# Reading a nanobody interface with the HicA toxin

A phenylalanine, its aromatic ring lodged in a run of polar residues, stands out on the strands of HicA, the toxin of a bacterial toxin-antitoxin pair. This walk-through compares variants of a nanobody against that target. Every structure was modelled and every binding effect predicted from those models, with nothing measured.

Target sequence: MKRKELLRHLRQHGCRQLREGGNHTVFFNPSNFKTSTVPRHNEIEDFLANKICKDLGIPLVKKR

Starting nanobody: EVQLVESGGGLVQAGGSLRLFCAASGFTVSTYLMAWLRQAPGKRREWVATIFSDGNTFYADSVKDRFTISRDNAKNTVSLQMNSLKPEDTAIYFCARARGANIGYFGNLFGYWGQGTQVTVSS

Backbone model:
Amino acid sequence: MKRKELLRHLRQHGCRQLREGGNHTVFFNPSNFKTSTVPRHNEIEDFLANKICKDLGIPLVKKR
Amino acid sequence: EVQLVESGGGLVQAGGSLRLFCAASGFTVSTYLMAWLRQAPGKRREWVATIFSDGNTFYADSVKDRFTISRDNAKNTVSLQMNSLKPEDTAIYFCARARGANIGYFGNLFGYWGQGTQVTVSS
């Protein structure tokens, strides 16, 4: 999926960018204090996008 | 042994200022992400402010421009300067440290907490 679509999904569920690292961006969910990292690539594999959502405790982007 | 001890809480009038301190032992504060959180009676624990190991800071929208997180590496402390206090800032304030020095791959951000210090803002 497109990285921009994933970031929109994270923000829609209340996650915030904490910092921009070298090859990744750290996101934080203020509701549960969990973090995950989003690669800076334009395309994110669906399994990785769903793992990021699971790490942050938000609904998955793709259910299958 | 990791310990975090908060101090500086108290009663203050609305519009006033207060400075909280977090004394850390068992680790160096500049190595980890440090944060302040708060919990008002009957409410969920709320994130307030974060200072990264590189010194960058982030704030919750409700406290932005009123609160300042900082650290003193020589004293191994983290501080929270609270200005323009409002009754809704009334809470127990907790100092927290990230679970590890690298936060990029961890699910839970915070692994260590202090006992908290009470801040009460009267109208």

Each design added a mutation to the parent, meaning the best design so far. Numbering is sequential along each chain and follows no antibody scheme. All mutations lay in the nanobody's binding loops, the CDRs.

## Phenylalanine in place of Leu109

The first design enlarged Leu109 in CDR3 to phenylalanine. The leucine's contacts were unknown, because the starting nanobody could not be placed reliably on HicA. In predicted binding, the variant was impaired. Its placement was also uncertain, leaving no structural explanation.

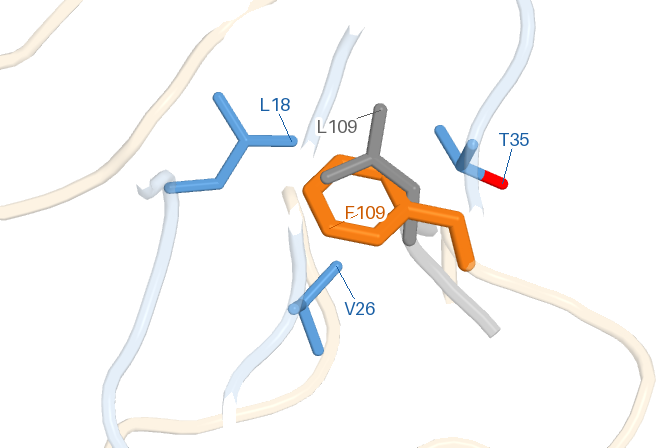
Phenylalanine (orange) in place of Leu109 (gray, overlaid on the new pose), with target Leu18, Val26 and Thr35 (blue). Only one of the repeated predictions is pictured each time, with dashes for its possible hydrogen bonds; the discussion ignores those that don't recur across predictions.

## Threonine in place of Leu109

Small, polar threonine replaced the same leucine, whose partners remained unknown. The model suggested a weaker interface, but offered no dependable contacts to say why.

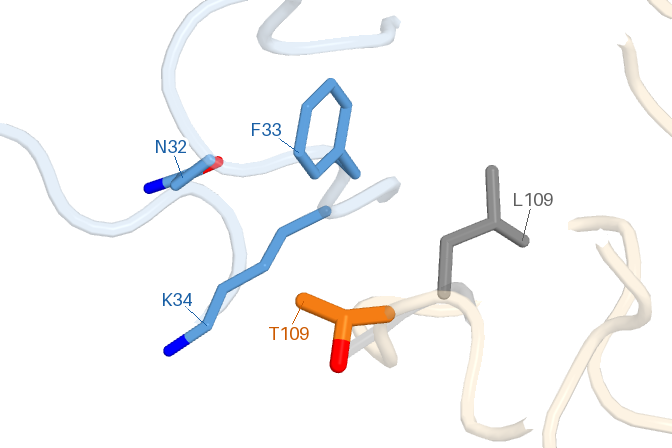
Threonine in place of Leu109, the parent overlaid on the new pose, with target Asn32, Phe33 and Lys34.

## Alanine in place of Asn108

Alanine removed the amide of CDR3's Asn108, which likewise had no established partners. As far as predicted binding went, this was about neutral. The pose stayed unresolved and the parent was kept.

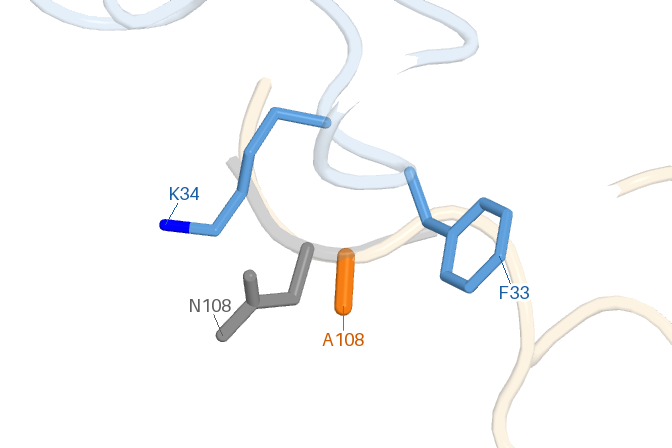
Alanine in place of Asn108, with target Phe33 and Lys34.

## Tyrosine in place of Phe52

Tyrosine added a hydroxyl to Phe52 in CDR2, whose surroundings were also undefined. Binding-wise, the variant was predicted to be essentially unchanged. It found no reliable placement and was set aside.

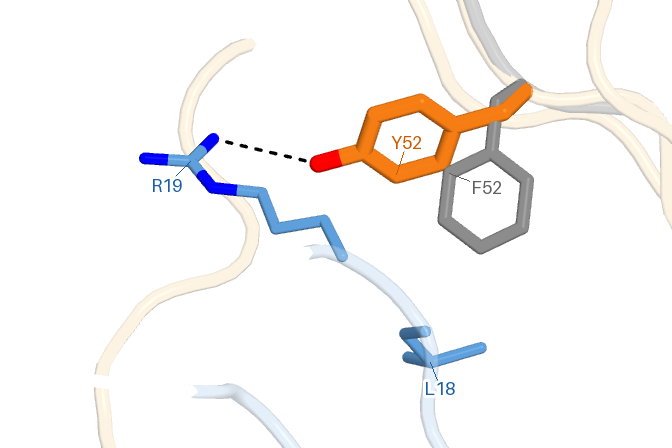
Tyrosine in place of Phe52, the parent overlaid on the new pose, with target Leu18 and Arg19.

## Aspartate in place of Phe58

Aspartate exchanged the ring of CDR2's Phe58, its contacts unknown, for a short acidic side chain. The model indicated a stronger interface. The nanobody now had a credible pose, with Asp58 forming a salt bridge to target Arg16. Pairing these opposite charges probably helped anchor it. This design became the parent.

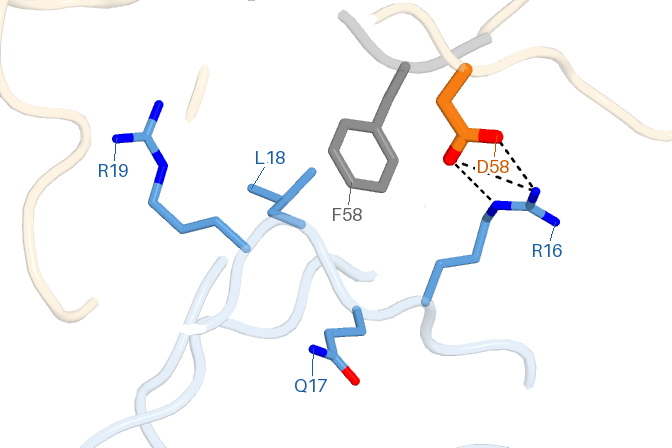
Aspartate in place of Phe58, with target Arg16, Gln17, Leu18 and Arg19.

## Histidine in place of Tyr105

Histidine replaced CDR3's Tyr105, which lay against target His24 and Thr37 and made backbone hydrogen bonds with the latter. For computed binding, the mutation was roughly neutral, and the parent stayed. His105 instead made a backbone hydrogen bond to target Thr35, perhaps offsetting the lost contacts.

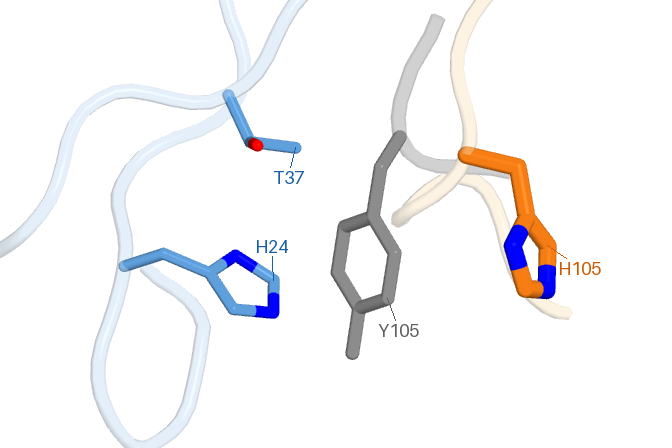
Histidine in place of Tyr105, with target His24 and Thr37.

## Leucine in place of Tyr105

Leucine removed the aromatic ring that met target His24 and Thr37. Predicted binding was about unchanged, and tyrosine was kept. Leu105 only grazed target Thr35 and Thr37, suggesting that the ring's packing contributed little.

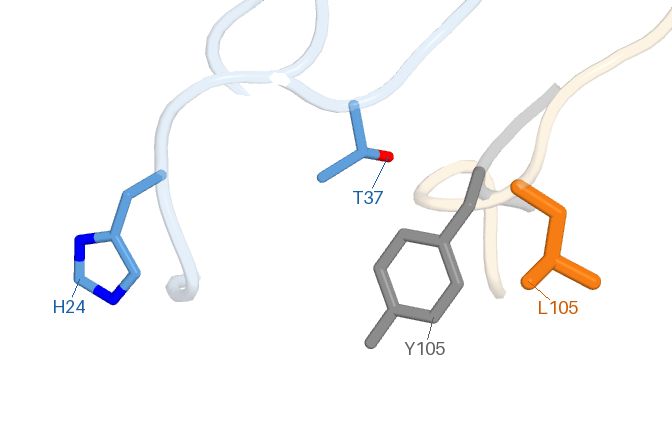
Leucine in place of Tyr105, with target His24 and Thr37.

## Methionine in place of Leu109

Methionine replaced Leu109, which in this parent nestled among target Leu18, Phe28 and Thr35, its backbone hydrogen-bonded to that of target Phe33. The modelled interface weakened. Methionine kept all those partners, so the contacts alone did not explain the loss; its longer, more flexible chain may have fitted less snugly.

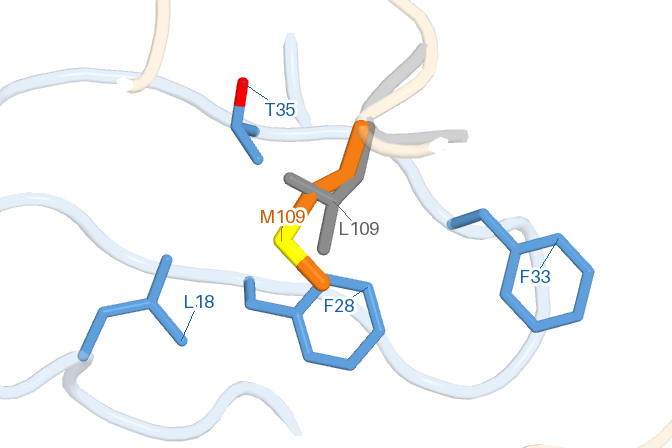
Methionine in place of Leu109, with target Leu18, Phe28, Phe33 and Thr35.

## Tryptophan in place of Phe110

Tryptophan enlarged CDR3's Phe110, which rested against target Phe28 and Phe33. As far as predicted binding went, this was highly detrimental. No trustworthy pose remained, possibly because the aromatic cluster could not accommodate a double ring.

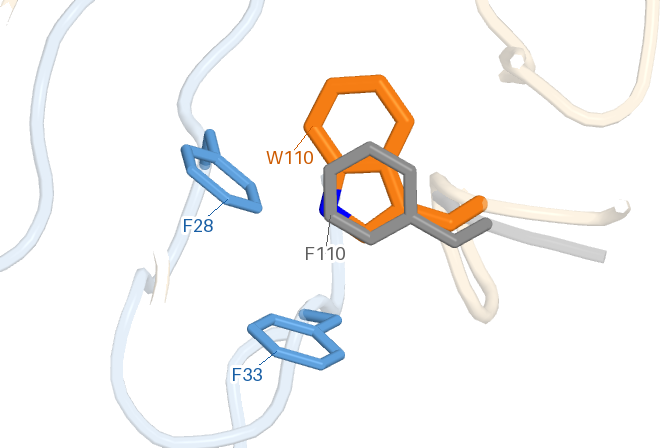
Tryptophan in place of Phe110, with target Phe28 and Phe33.

## Phenylalanine in place of Leu109, alongside Asp58

Phenylalanine again replaced Leu109, now in a parent where the leucine touched target Leu18, Phe28 and Thr35. Predicted binding was severely impaired, and the nanobody could no longer be placed with confidence. A rigid ring may have crowded this patch.

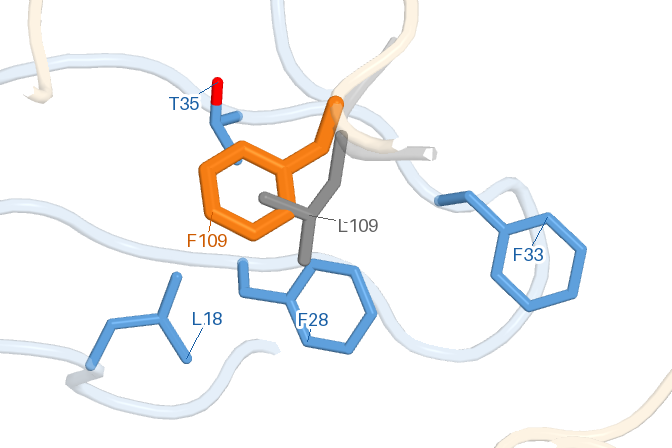
Phenylalanine in place of Leu109, with target Leu18, Phe28, Phe33 and Thr35.

## Glutamine in place of Leu109

Glutamine put a polar amide where leucine met the same largely hydrophobic patch. The model showed a much weaker interface and no reliable pose. Burying an amide without hydrogen-bond partners is costly, which plausibly mattered here.

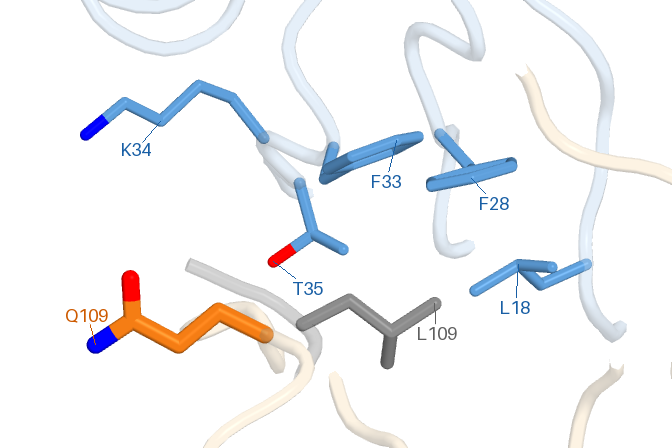
Glutamine in place of Leu109, overlaid on the parent's pose, with target Leu18, Phe28, Phe33 and Thr35.

## Glutamate in place of Asp58

Glutamate lengthened Asp58, the salt-bridge partner of target Arg16, by one methylene. For expected binding, this was detrimental. The bridge survived, and the nanobody's framework Trp113 even gained contact with target Phe33, so the contacts gave no clear cause. The longer side chain may have cost more to hold still.

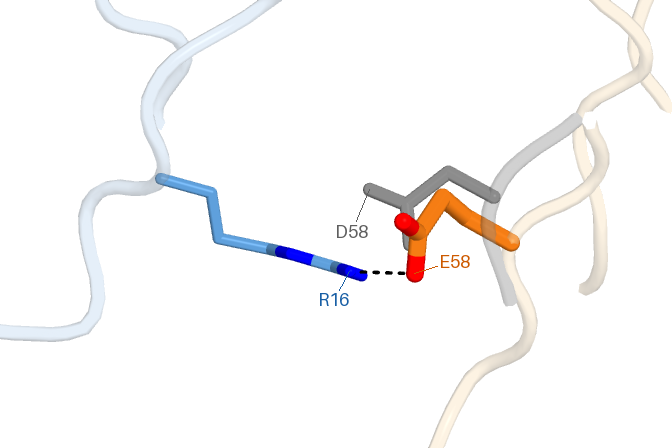
Glutamate in place of Asp58, with target Arg16.

## Glutamine in place of Phe110

Glutamine took away the ring that leaned on target Phe28 and Phe33. Binding-wise, the variant was predicted to be greatly impaired, and its placement became uncertain. Together with the tryptophan result, this suggested that both hydrophobicity and size mattered.

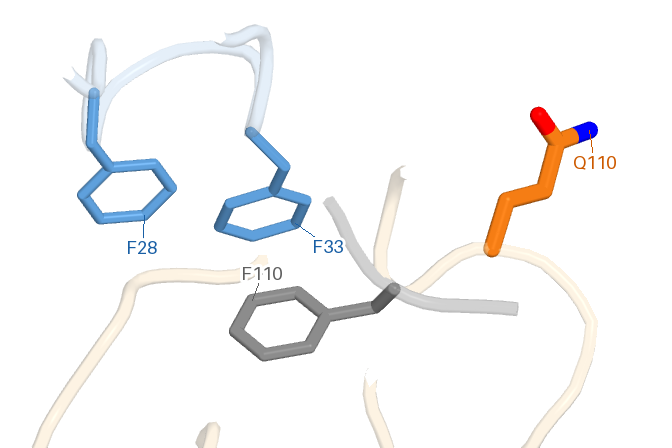
Glutamine in place of Phe110, overlaid on the parent's pose, with target Phe28 and Phe33.

## Glutamine in place of Phe106

Glutamine replaced CDR3's Phe106, which touched Asp55 on a target helix. The modelled interface remained about as strong, and the parent was retained. Gln106 also touched Asp55, implying that an aromatic ring offered nothing special there.

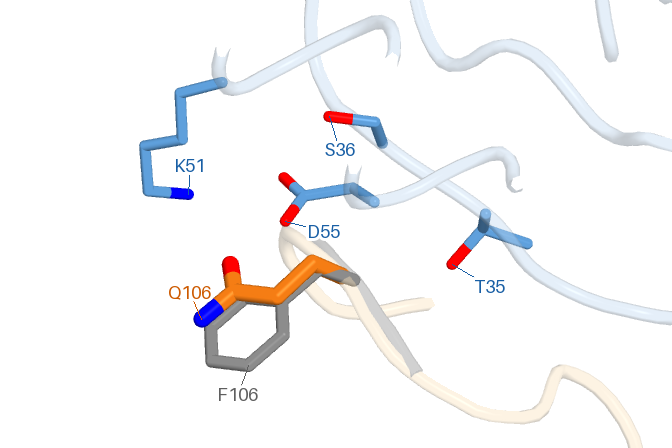
Glutamine in place of Phe106, with target Thr35, Ser36, Lys51 and Asp55.

## Isoleucine in place of Tyr105

Branched isoleucine replaced the tyrosine beside target His24 and Thr37. As far as predicted binding went, it was about neutral and was not adopted. Ile105 made a backbone hydrogen bond to target Thr35. With histidine and leucine also tolerated, side-chain identity seemed unimportant here.

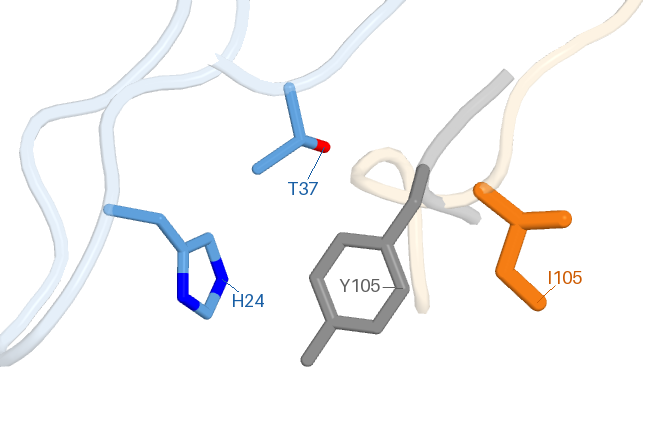
Isoleucine in place of Tyr105, with target His24 and Thr37.

## Aspartate in place of Gly104

Aspartate added a charged side chain at CDR3's Gly104, which only brushed target Val26 and Thr35. Predicted binding was improved. Asp104 formed a salt bridge with target Arg19 and both packed against and hydrogen-bonded to target His24, so it probably supplied a partner for an underused basic, polar patch.

Nearby, the nanobody's Tyr105 lost its backbone-to-backbone bond with target Thr37 and gained a backbone hydrogen bond to Thr35, while its Trp113 reached target Phe33. This design became the parent.

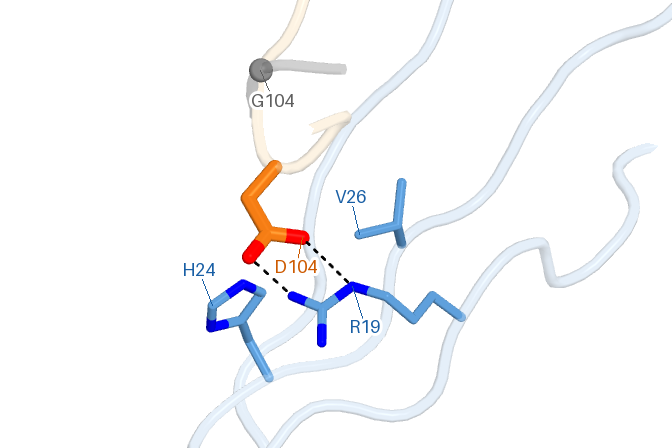
Aspartate in place of Gly104, with target Arg19, His24 and Val26.

## Proline in place of Phe106

Proline replaced Phe106, still resting against target Asp55. The model indicated a stronger interface. Pro106 touched target Ser36 as well as Asp55. Because glutamine had made little difference in the earlier parent, proline's restriction of the backbone was a likelier cause than removal of the aromatic ring.

Elsewhere, nanobody Leu33 gained contact with target Leu18 as nanobody Ile103 lost it. The nanobody's Arg99 gained a hydrogen bond to target Thr35, and its Asp104 lost the one to target His24. The mutation was carried forward.

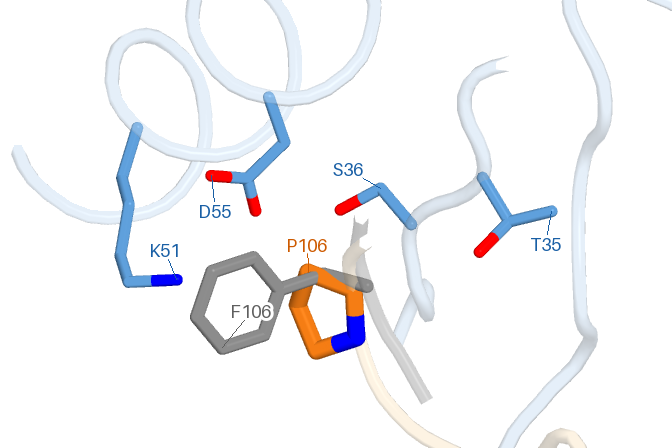
Proline in place of Phe106, with target Thr35, Ser36, Lys51 and Asp55.

## Tryptophan in place of Asp58

Tryptophan replaced the aspartate paired with target Arg16. For predicted binding, this was detrimental. Trp58 spread across target Arg16, Gln17 and Leu18, and nanobody Ile103 met target Arg19, but the salt bridge was gone. Broader packing apparently could not make up for the charge pair.

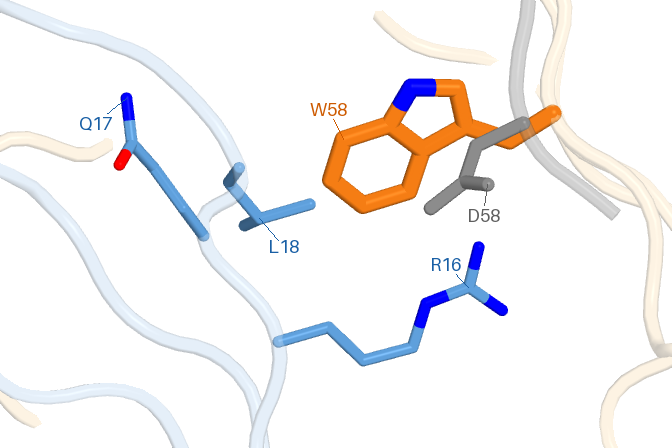
Tryptophan in place of Asp58, with target Arg16, Gln17 and Leu18.

## What the predictions favored against HicA

The best design combined Asp58, Asp104 and Pro106. It was predicted to bind far better than the start, with moderate confidence in its modelled interface.

Final nanobody: EVQLVESGGGLVQAGGSLRLFCAASGFTVSTYLMAWLRQAPGKRREWVATIFSDGNTDYADSVKDRFTISRDNAKNTVSLQMNSLKPEDTAIYFCARARGANIDYPGNLFGYWGQGTQVTVSS

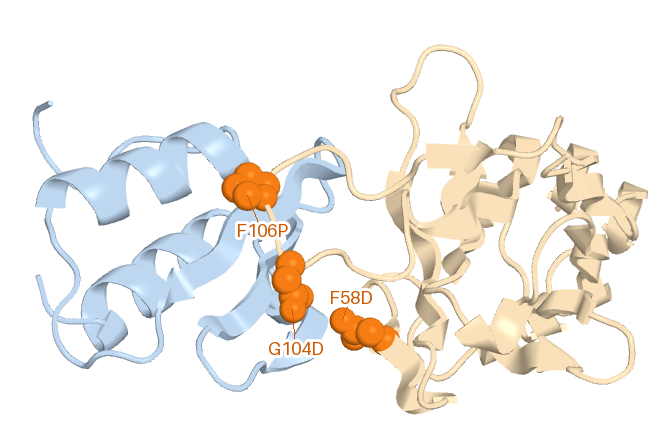
The final complex, with HicA pale blue, the nanobody pale orange and the side chains of Asp58, Asp104 and Pro106 as orange spheres.

The predictions favored a closely fitted hydrophobic center, with Leu109 against target Leu18, Phe28 and Thr35, and Phe110 against target Phe28 and Phe33. Framework residues Leu37, Arg45 and Trp113 also gathered around that Phe33, while the backbones of nanobody Gly107 and Leu109 bonded to the target strand.

Around this center, they favored a short acid at position 58 facing target Arg16, proline at 106, and aspartate at 104. In the final model Asp104 packed against target His24 and Val26 without its earlier salt bridge, so the source of its benefit remained uncertain. Position 105 accepted every replacement tried.

The changes to avoid, by these predictions, were bulkier, more flexible or polar side chains at 109, a larger ring or an amide at 110, and an aromatic ring or a longer acid at 58.